The target is bacterial elongation factor P 2.

Target sequence: MVRVSTSEFRVGLRIEIDGQPYLILQNDFVKPGKGQAFNRIKVKNFLTGRVIERTYKSGESVETADIVERSMRLLYTDQEGATFMDDETFEQEVVFWEKLENIRQWLLEDTIYTLVLYNGDVVAVEPPIFMELSIAETAPGVRGDTASGRVLKPAVTNTGAKIMVPIFIDEGELVKVDTRTGSYESRVSK

Starting minibinder: SLEEELKKIFRKAVFKLIPEFRKKASEAIKKGKGSEKEYAREMRRGLRILQKAFLKELKKLRQ

The structures and binding outcomes here are all computed predictions, with no experiment behind them.

## Step 1: Leu47

Problem: Is changing the binder's Leu47 to Arg predicted to favour binding?

Solution: No, it is predicted to be very unfavourable. Leu47, on the second helix, only grazes the target's Leu75 and Gln92, yet with Arg the binder has no reliable modelled placement. A long, charged side chain probably fits poorly beside the nonpolar Leu75. The starting design remains the reference, the best design so far.

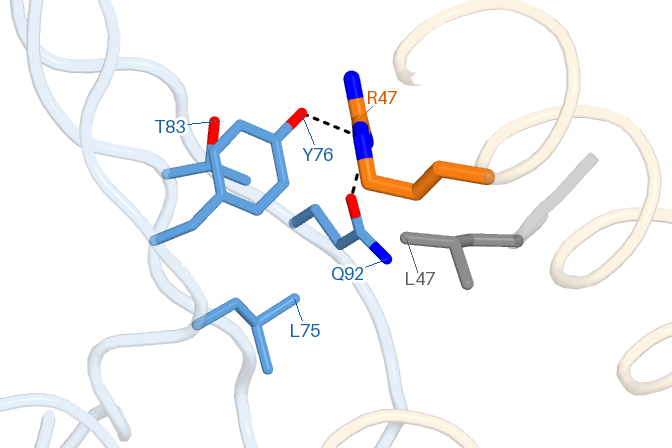
Leu47 to Arg near target Leu75, Tyr76 and Gln92, with the old side chain gray, the new one orange and the target's residues blue. Each close-up shows one of several predicted models, with close polar atoms joined by dashes; the text follows the consensus of the predictions, so the two can differ.

## Step 2: Glu36, Lys37 and Arg44

Problem: Predict how Glu36 to Pro, Lys37 to Glu and Arg44 to Ile together affect target engagement.

Solution: Probably much weaker engagement. These second-helix residues lie against the target's Gln79, Glu80 and Val94 respectively, and the variant finds no convincing position. Trading two positive charges for a negative one near an acidic loop may be costly, but no single substitution can be blamed. All are dropped.

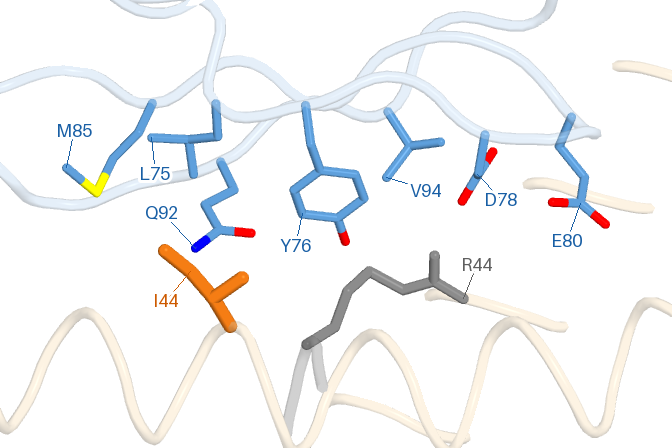
Arg44 to Ile, with target Tyr76, Asp78, Glu80 and Val94.

## Step 3: Arg11, Lys37 and Leu55

Problem: True or false: with Arg11 to Glu, Lys37 to Tyr and Leu55 to Lys, predicted binding is less tight than the reference's.

Solution: True, far less tight in the prediction. Arg11, on the first helix, forms a salt bridge with target Asp87, despite lying near the positive Arg73. Lys37 touches target Glu80, and Leu55 rests on target Phe90. The variant cannot be placed reliably, perhaps because it puts an acid by Asp87 and a charge by an aromatic ring. The reference stands.

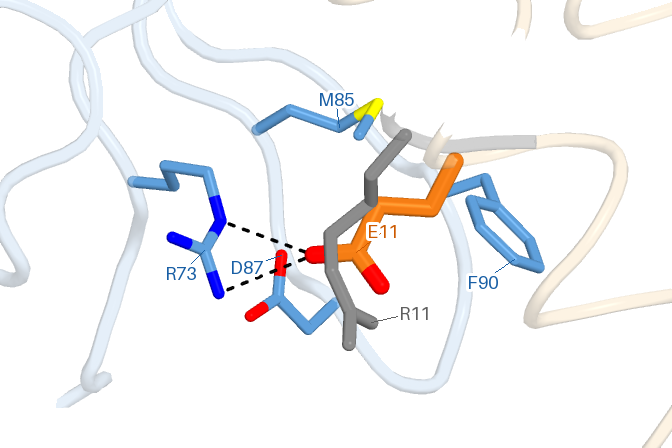
Arg11 to Glu, with target Arg73, Asp87 and Phe90.

## Step 4: Ala40

Problem: Would you expect Ala40 to Arg to help binding?

Solution: Yes, the prediction is favourable. Ala40, on the second helix, scarcely reaches the target's Tyr76 and Asp78. Arg lies against target Asp78 and Glu80 and forms a salt bridge with the latter, so its length and charge seem to suit this acidic loop. Elsewhere, binder Arg22 gains contact with target Tyr76, while binder Gln51 loses a hydrogen bond to the backbone of target Thr89. This variant becomes the reference.

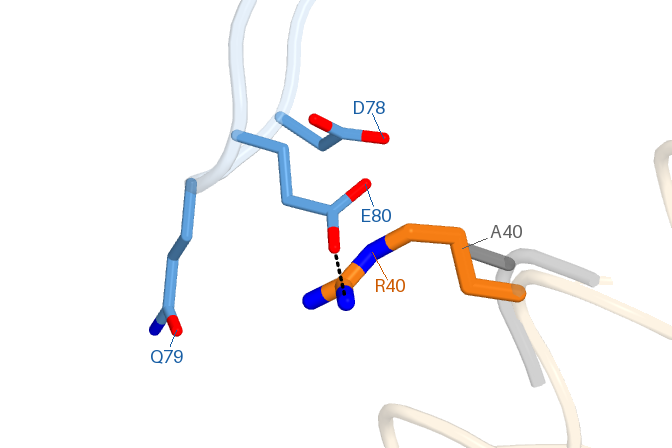
Ala40 to Arg, with target Asp78, Gln79 and Glu80.

## Step 5: Met43, Phe54 and Leu55

Problem: What do you predict for Met43 to Tyr, Phe54 to Lys and Leu55 to Tyr?

Solution: Probably much weaker engagement. Along the second helix, Met43 meets target Tyr76, Phe54 meets target Phe90, and Leu55 meets both Thr89 and Phe90. No dependable complex emerges for the variant. Lys is a poor substitute for an aromatic ring and the tyrosines may crowd their sites, though these effects cannot be separated. None is kept.

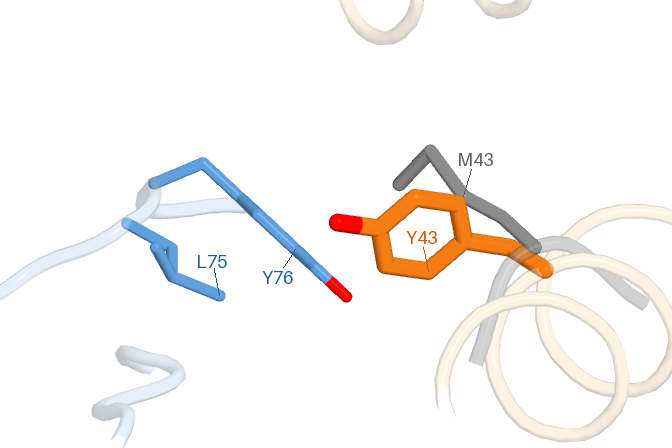
Met43 to Tyr, overlaid on the reference's pose beside target Leu75 and Tyr76.

## Step 6: Gln51

Problem: True or false: Gln51 to Trp is predicted to loosen binding.

Solution: True, the variant is predicted to bind less tightly. Gln51, on the second helix, touches target Phe90, and Trp also reaches target Met85. Binder Arg11 gains a salt bridge with target Asp110, and binder Phe15 meets target Glu109. However, binder Lys7 and Phe10 both leave Phe90, and Lys7 loses its salt bridge with target Glu88. The bulky ring appears to displace the first helix, so Gln stays.

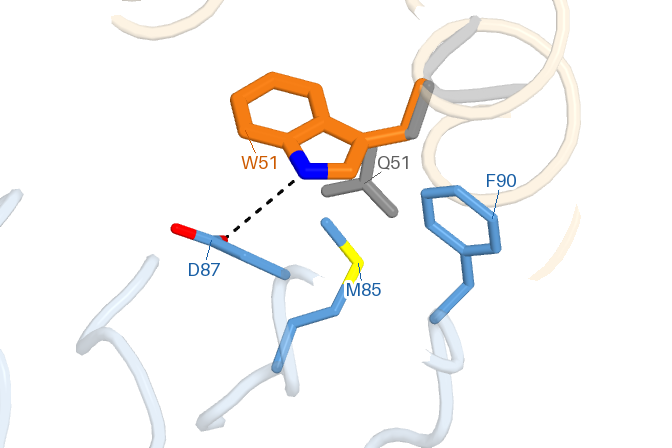
Gln51 to Trp, with the old binder overlaid on the new pose near target Met85, Asp87 and Phe90.

## Step 7: Val14 and Phe54

Problem: Are Val14 to Leu and Phe54 to Val, taken together, expected to be favourable?

Solution: No, the prediction is strongly unfavourable. Val14, on the first helix, contacts target Leu75, while Phe54 contacts target Phe90. The variant has no trustworthy docked position. Both sites remain nonpolar, so shape is the likelier problem: too much bulk at 14, too little at 54, or both. The reference is unchanged.

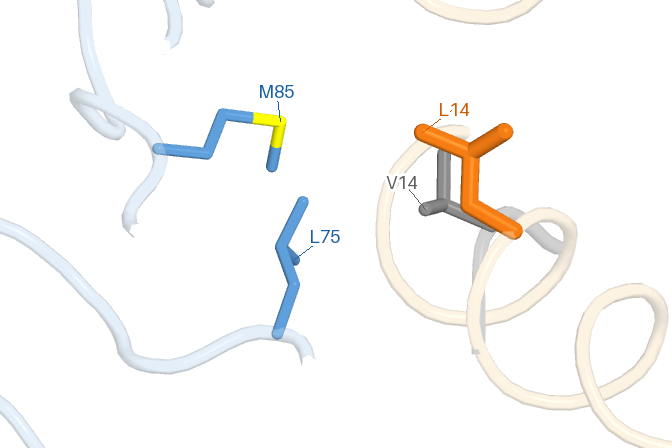
Val14 to Leu, overlaid on the reference's pose beside target Leu75 and Met85.

## Step 8: Lys16

Problem: Predict the consequence of Lys16 to Ala.

Solution: Probably stronger engagement. Neither residue makes a lasting contact with the target from this first-helix position, so the contacts do not explain the gain. Ala generally favours helices, but that is only a possible reason. It is carried into the new reference.

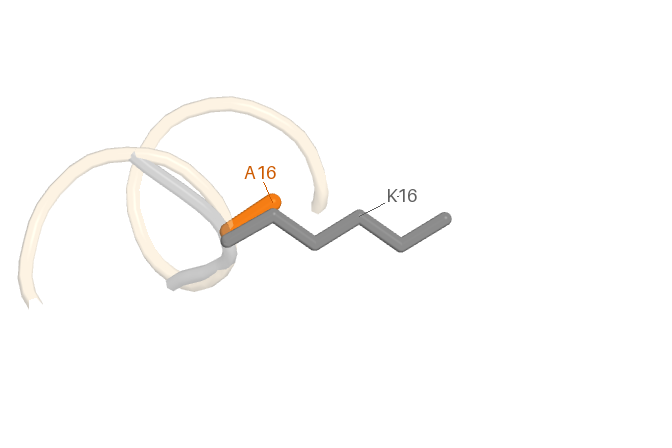
Lys16 to Ala, with no target residue near enough to draw.

## Step 9: Lys7

Problem: True or false: the Lys7 to Glu variant is modelled as binding less tightly than the reference.

Solution: True, and the predicted loss is large. Lys7, early in the first helix, forms a salt bridge with target Glu88 and leans on target Phe90. With Glu, the binder cannot be positioned with confidence. Reversing the charge presumably turns attraction into repulsion at this acidic loop. Lys is retained.

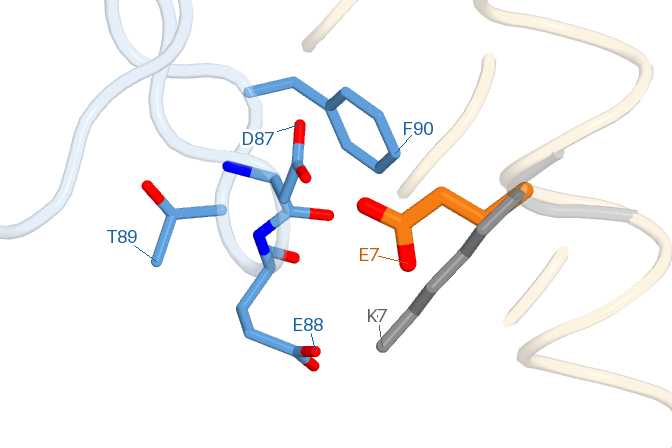
Lys7 to Glu, overlaid on the reference's pose beside target Asp87, Glu88 and Phe90.

## Step 10: Ile18

Problem: Could you say whether Ile18 to Leu is likely to favour binding?

Solution: No, it is predicted to be very unfavourable. Both side chains reach target Leu75 and Tyr76 from the first helix. Binder Arg22 loses Tyr76, binder Leu47 gains target Gln92, and the salt bridge to target Asp78 passes from binder Arg44 to Arg40. These shifts hardly account for so large a loss, though the branching of Ile may fit better. Ile stays.

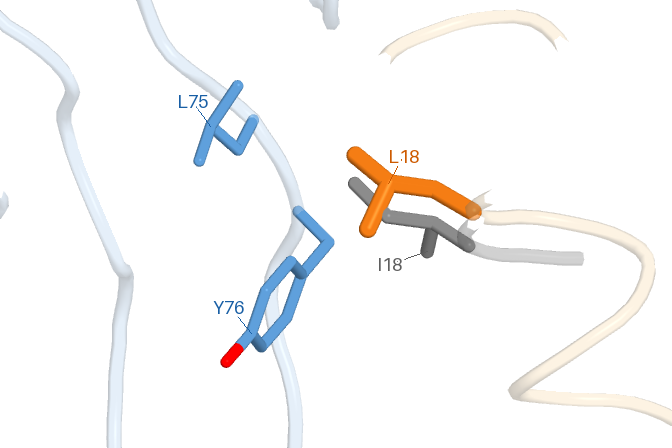
Ile18 to Leu, with target Leu75 and Tyr76.

## Step 11: Val14, Pro19 and Ala25

Problem: Predict the joint effect of Val14 to Ala, Pro19 to Arg and Ala25 to Glu.

Solution: Probably stronger engagement. Position 14 gives up its contact with target Leu75, and none of the three new residues steadily touches the target. Binder Arg22 and Arg40 gain salt bridges with target Glu109 and Asp78 respectively. Binder Lys7 shifts its packing from target Phe90 to Glu88, while Arg11 and Arg22 lose packing against target Asp87 and Tyr76. Removing a proline may regularise the first helix, but the credit belongs to the group. All three enter the reference.

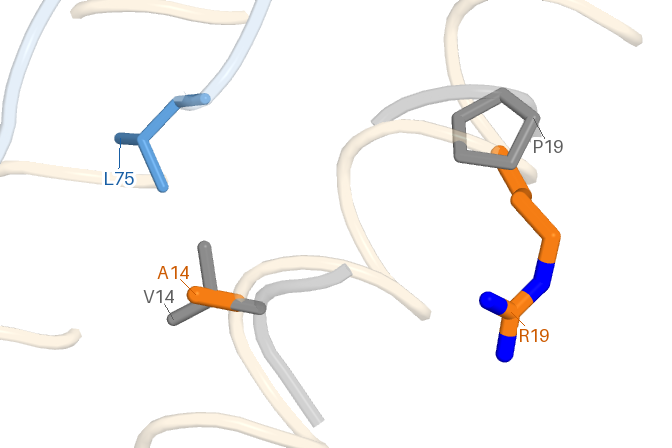
Val14 to Ala and Pro19 to Arg, with target Leu75.

## Step 12: Phe21 and Arg22

Problem: True or false: Phe21 to Val with Arg22 to Lys weakens predicted binding.

Solution: False; the variant is predicted to bind more tightly. On the first helix, position 21 has no regular target contact either way. Where Arg22 pairs with target Glu109, Lys lies on target Tyr76 and hydrogen-bonds to the backbone of Thr77. Binder Leu47 gains target Leu75 but loses a backbone hydrogen bond to target Gln92. Closer seating on this strand may be the benefit, though neither substitution is tested alone. Both are carried forward.

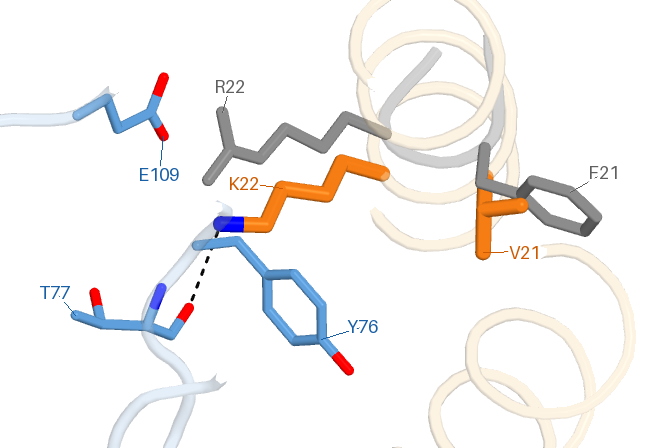
Arg22 to Lys and Phe21 to Val, with target Tyr76, Thr77 and Glu109.

## Step 13: Phe15 and Glu36

Problem: Is Phe15 to Glu, combined with Glu36 to Gln, a favourable change in the prediction?

Solution: No, predicted binding suffers greatly. Phe15, on the first helix, spans target Arg73, Leu75 and Asp110. Glu36 touches target Gln79 and hydrogen-bonds to its backbone, while sitting near the like-charged Asp78. The variant yields no credible placement. Replacing a broad ring with an acid beside Asp110 looks the harsher change, but this remains an inference. Both are discarded.

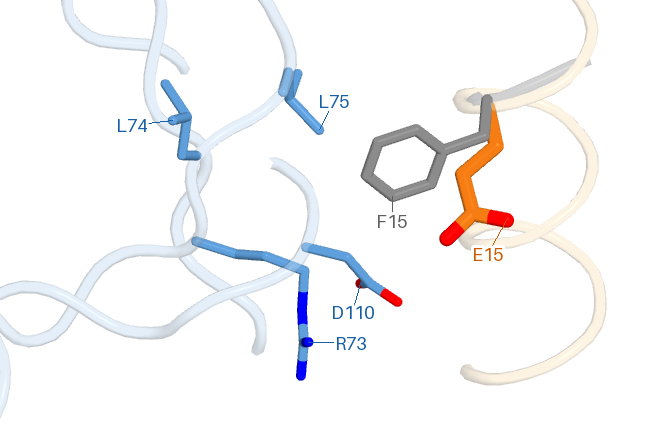
Phe15 to Glu, overlaid on the reference's pose beside target Arg73, Leu75 and Asp110.

## Step 14: Ala16

Problem: What do you predict for engagement after Ala16 to Lys?

Solution: Probably no change. Again, neither residue holds a target contact. This reverses step 8 without undoing its predicted gain, so any advantage of Ala seems to depend on context or to be uncertain. The reference keeps Ala.

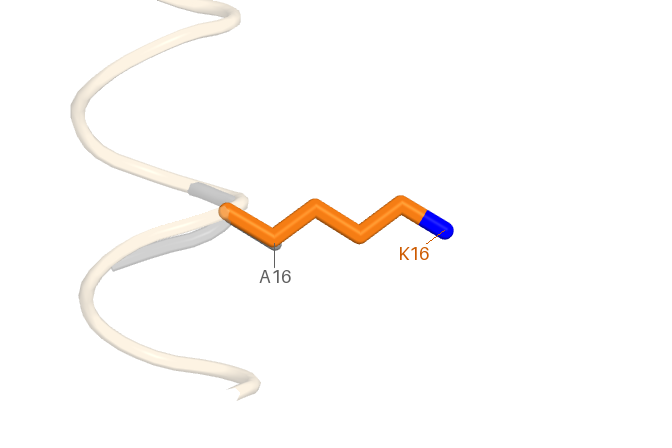
Ala16 to Lys, with no target residue close enough to show.

## Step 15: Glu42

Problem: True or false: Glu42 to Ile is expected to make binding less tight.

Solution: True, much less tight in the model. This second-helix position makes no stable target contact before or after. Binder Lys7, Leu47 and Phe54 lose packing against target Glu88, Leu75 and Thr89 respectively. Meanwhile, binder Lys22 gains a salt bridge with target Glu109, and binder Gln51 a hydrogen bond to the backbone of target Phe90. The effect appears indirect, and its size is unexplained. Glu is kept.

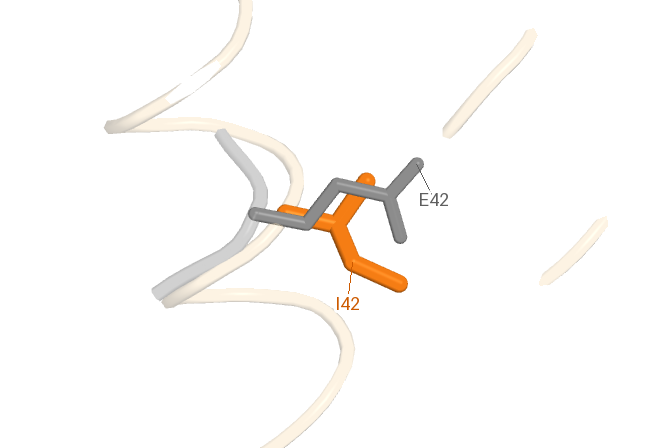
Glu42 to Ile, with no target residue within drawing range.

## Step 16: Lys33 and Arg44

Problem: Would you expect Lys33 to Glu and Arg44 to Gln to favour binding?

Solution: The prediction is neutral, neither favourable nor harmful. Position 33, in the binder's loop, stays clear of the target. Arg44 has a salt bridge with target Glu80, whereas Gln merely brushes target Tyr76. That bridge seems dispensable, perhaps because binder Arg40 already serves the acidic loop. The reference stands.

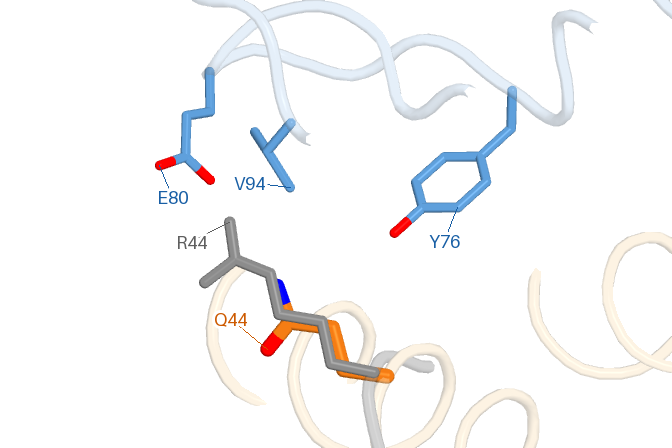
Arg44 to Gln, with target Tyr76, Glu80 and Val94.

## Step 17: Ile29, Lys33 and Arg48

Problem: Predict the consequence of Ile29 to Leu, Lys33 to Glu and Arg48 to Lys.

Solution: Probably no change in engagement. Position 29, on the first helix, and position 33, in the loop, have no persistent target contacts. At 48, on the second helix, Arg and Lys both just skim target Gln92. These peripheral sites appear tolerant, and the substitutions are not adopted.

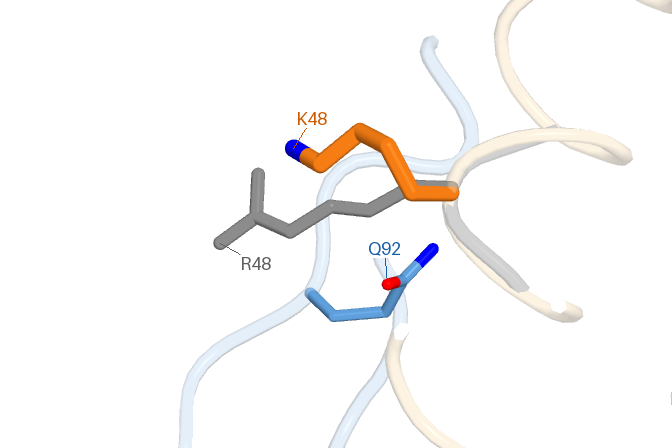
Arg48 to Lys, with target Gln92.

## Step 18: Lys8 and Ser35

Problem: True or false: Lys8 to Glu with Ser35 to Thr lowers predicted affinity.

Solution: False; predicted binding is roughly equal. Neither position 8, on the first helix, nor position 35, in the loop, steadily contacts the target, although binder Arg11 gains a salt bridge with target Asp110. The charge reversal so costly at Lys7 is tolerated next door, presumably because Lys8 has no target partner. The reference is unchanged.

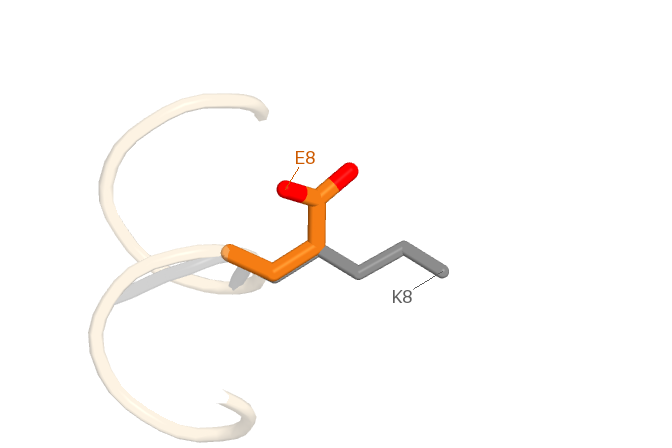
Lys8 to Glu, with no target residue near enough to appear.

## What the target asks of a binder

The best design is the reference from step 12: SLEEELKKIFRKAAFALIREVKKKESEAIKKGKGSEKEYRREMRRGLRILQKAFLKELKKLRQ

It carries Val14 to Ala, Lys16 to Ala, Pro19 to Arg, Phe21 to Val, Arg22 to Lys, Ala25 to Glu and Ala40 to Arg. It is predicted to bind far better than the starting design, with a confidently modelled interface.

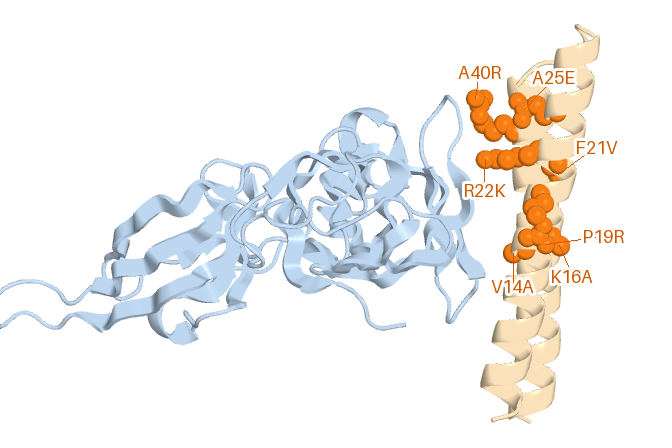
The final complex, with the target pale blue, the binder pale orange and the side chains that differ from the start as orange spheres.

The predictions favour nonpolar cover at two sites. Binder Phe15, Ile18, Met43 and Leu47 cover the target's Leu75 and Tyr76, with Lys22 alongside bonding to the backbone of target Thr77. Binder Phe10, Gln51 and Phe54 gather around target Phe90. Only positions 18, 47 and 51 among these are tested singly, and each does better with its original residue.

They also favour long, positive side chains facing the target's acidic loops: binder Lys7 for Glu88, and binder Arg40 for Asp78 and Glu80. Binder Arg44 appears optional once Arg40 is present.

The predictions argue against an acid at binder position 7, Arg at 47, a bulky ring at 51 and even Leu at 18. Binder positions 8, 16, 29, 33, 35 and 48 tolerate the changes tried, but lack of contact is no guarantee of freedom, as Glu42 to Ile shows.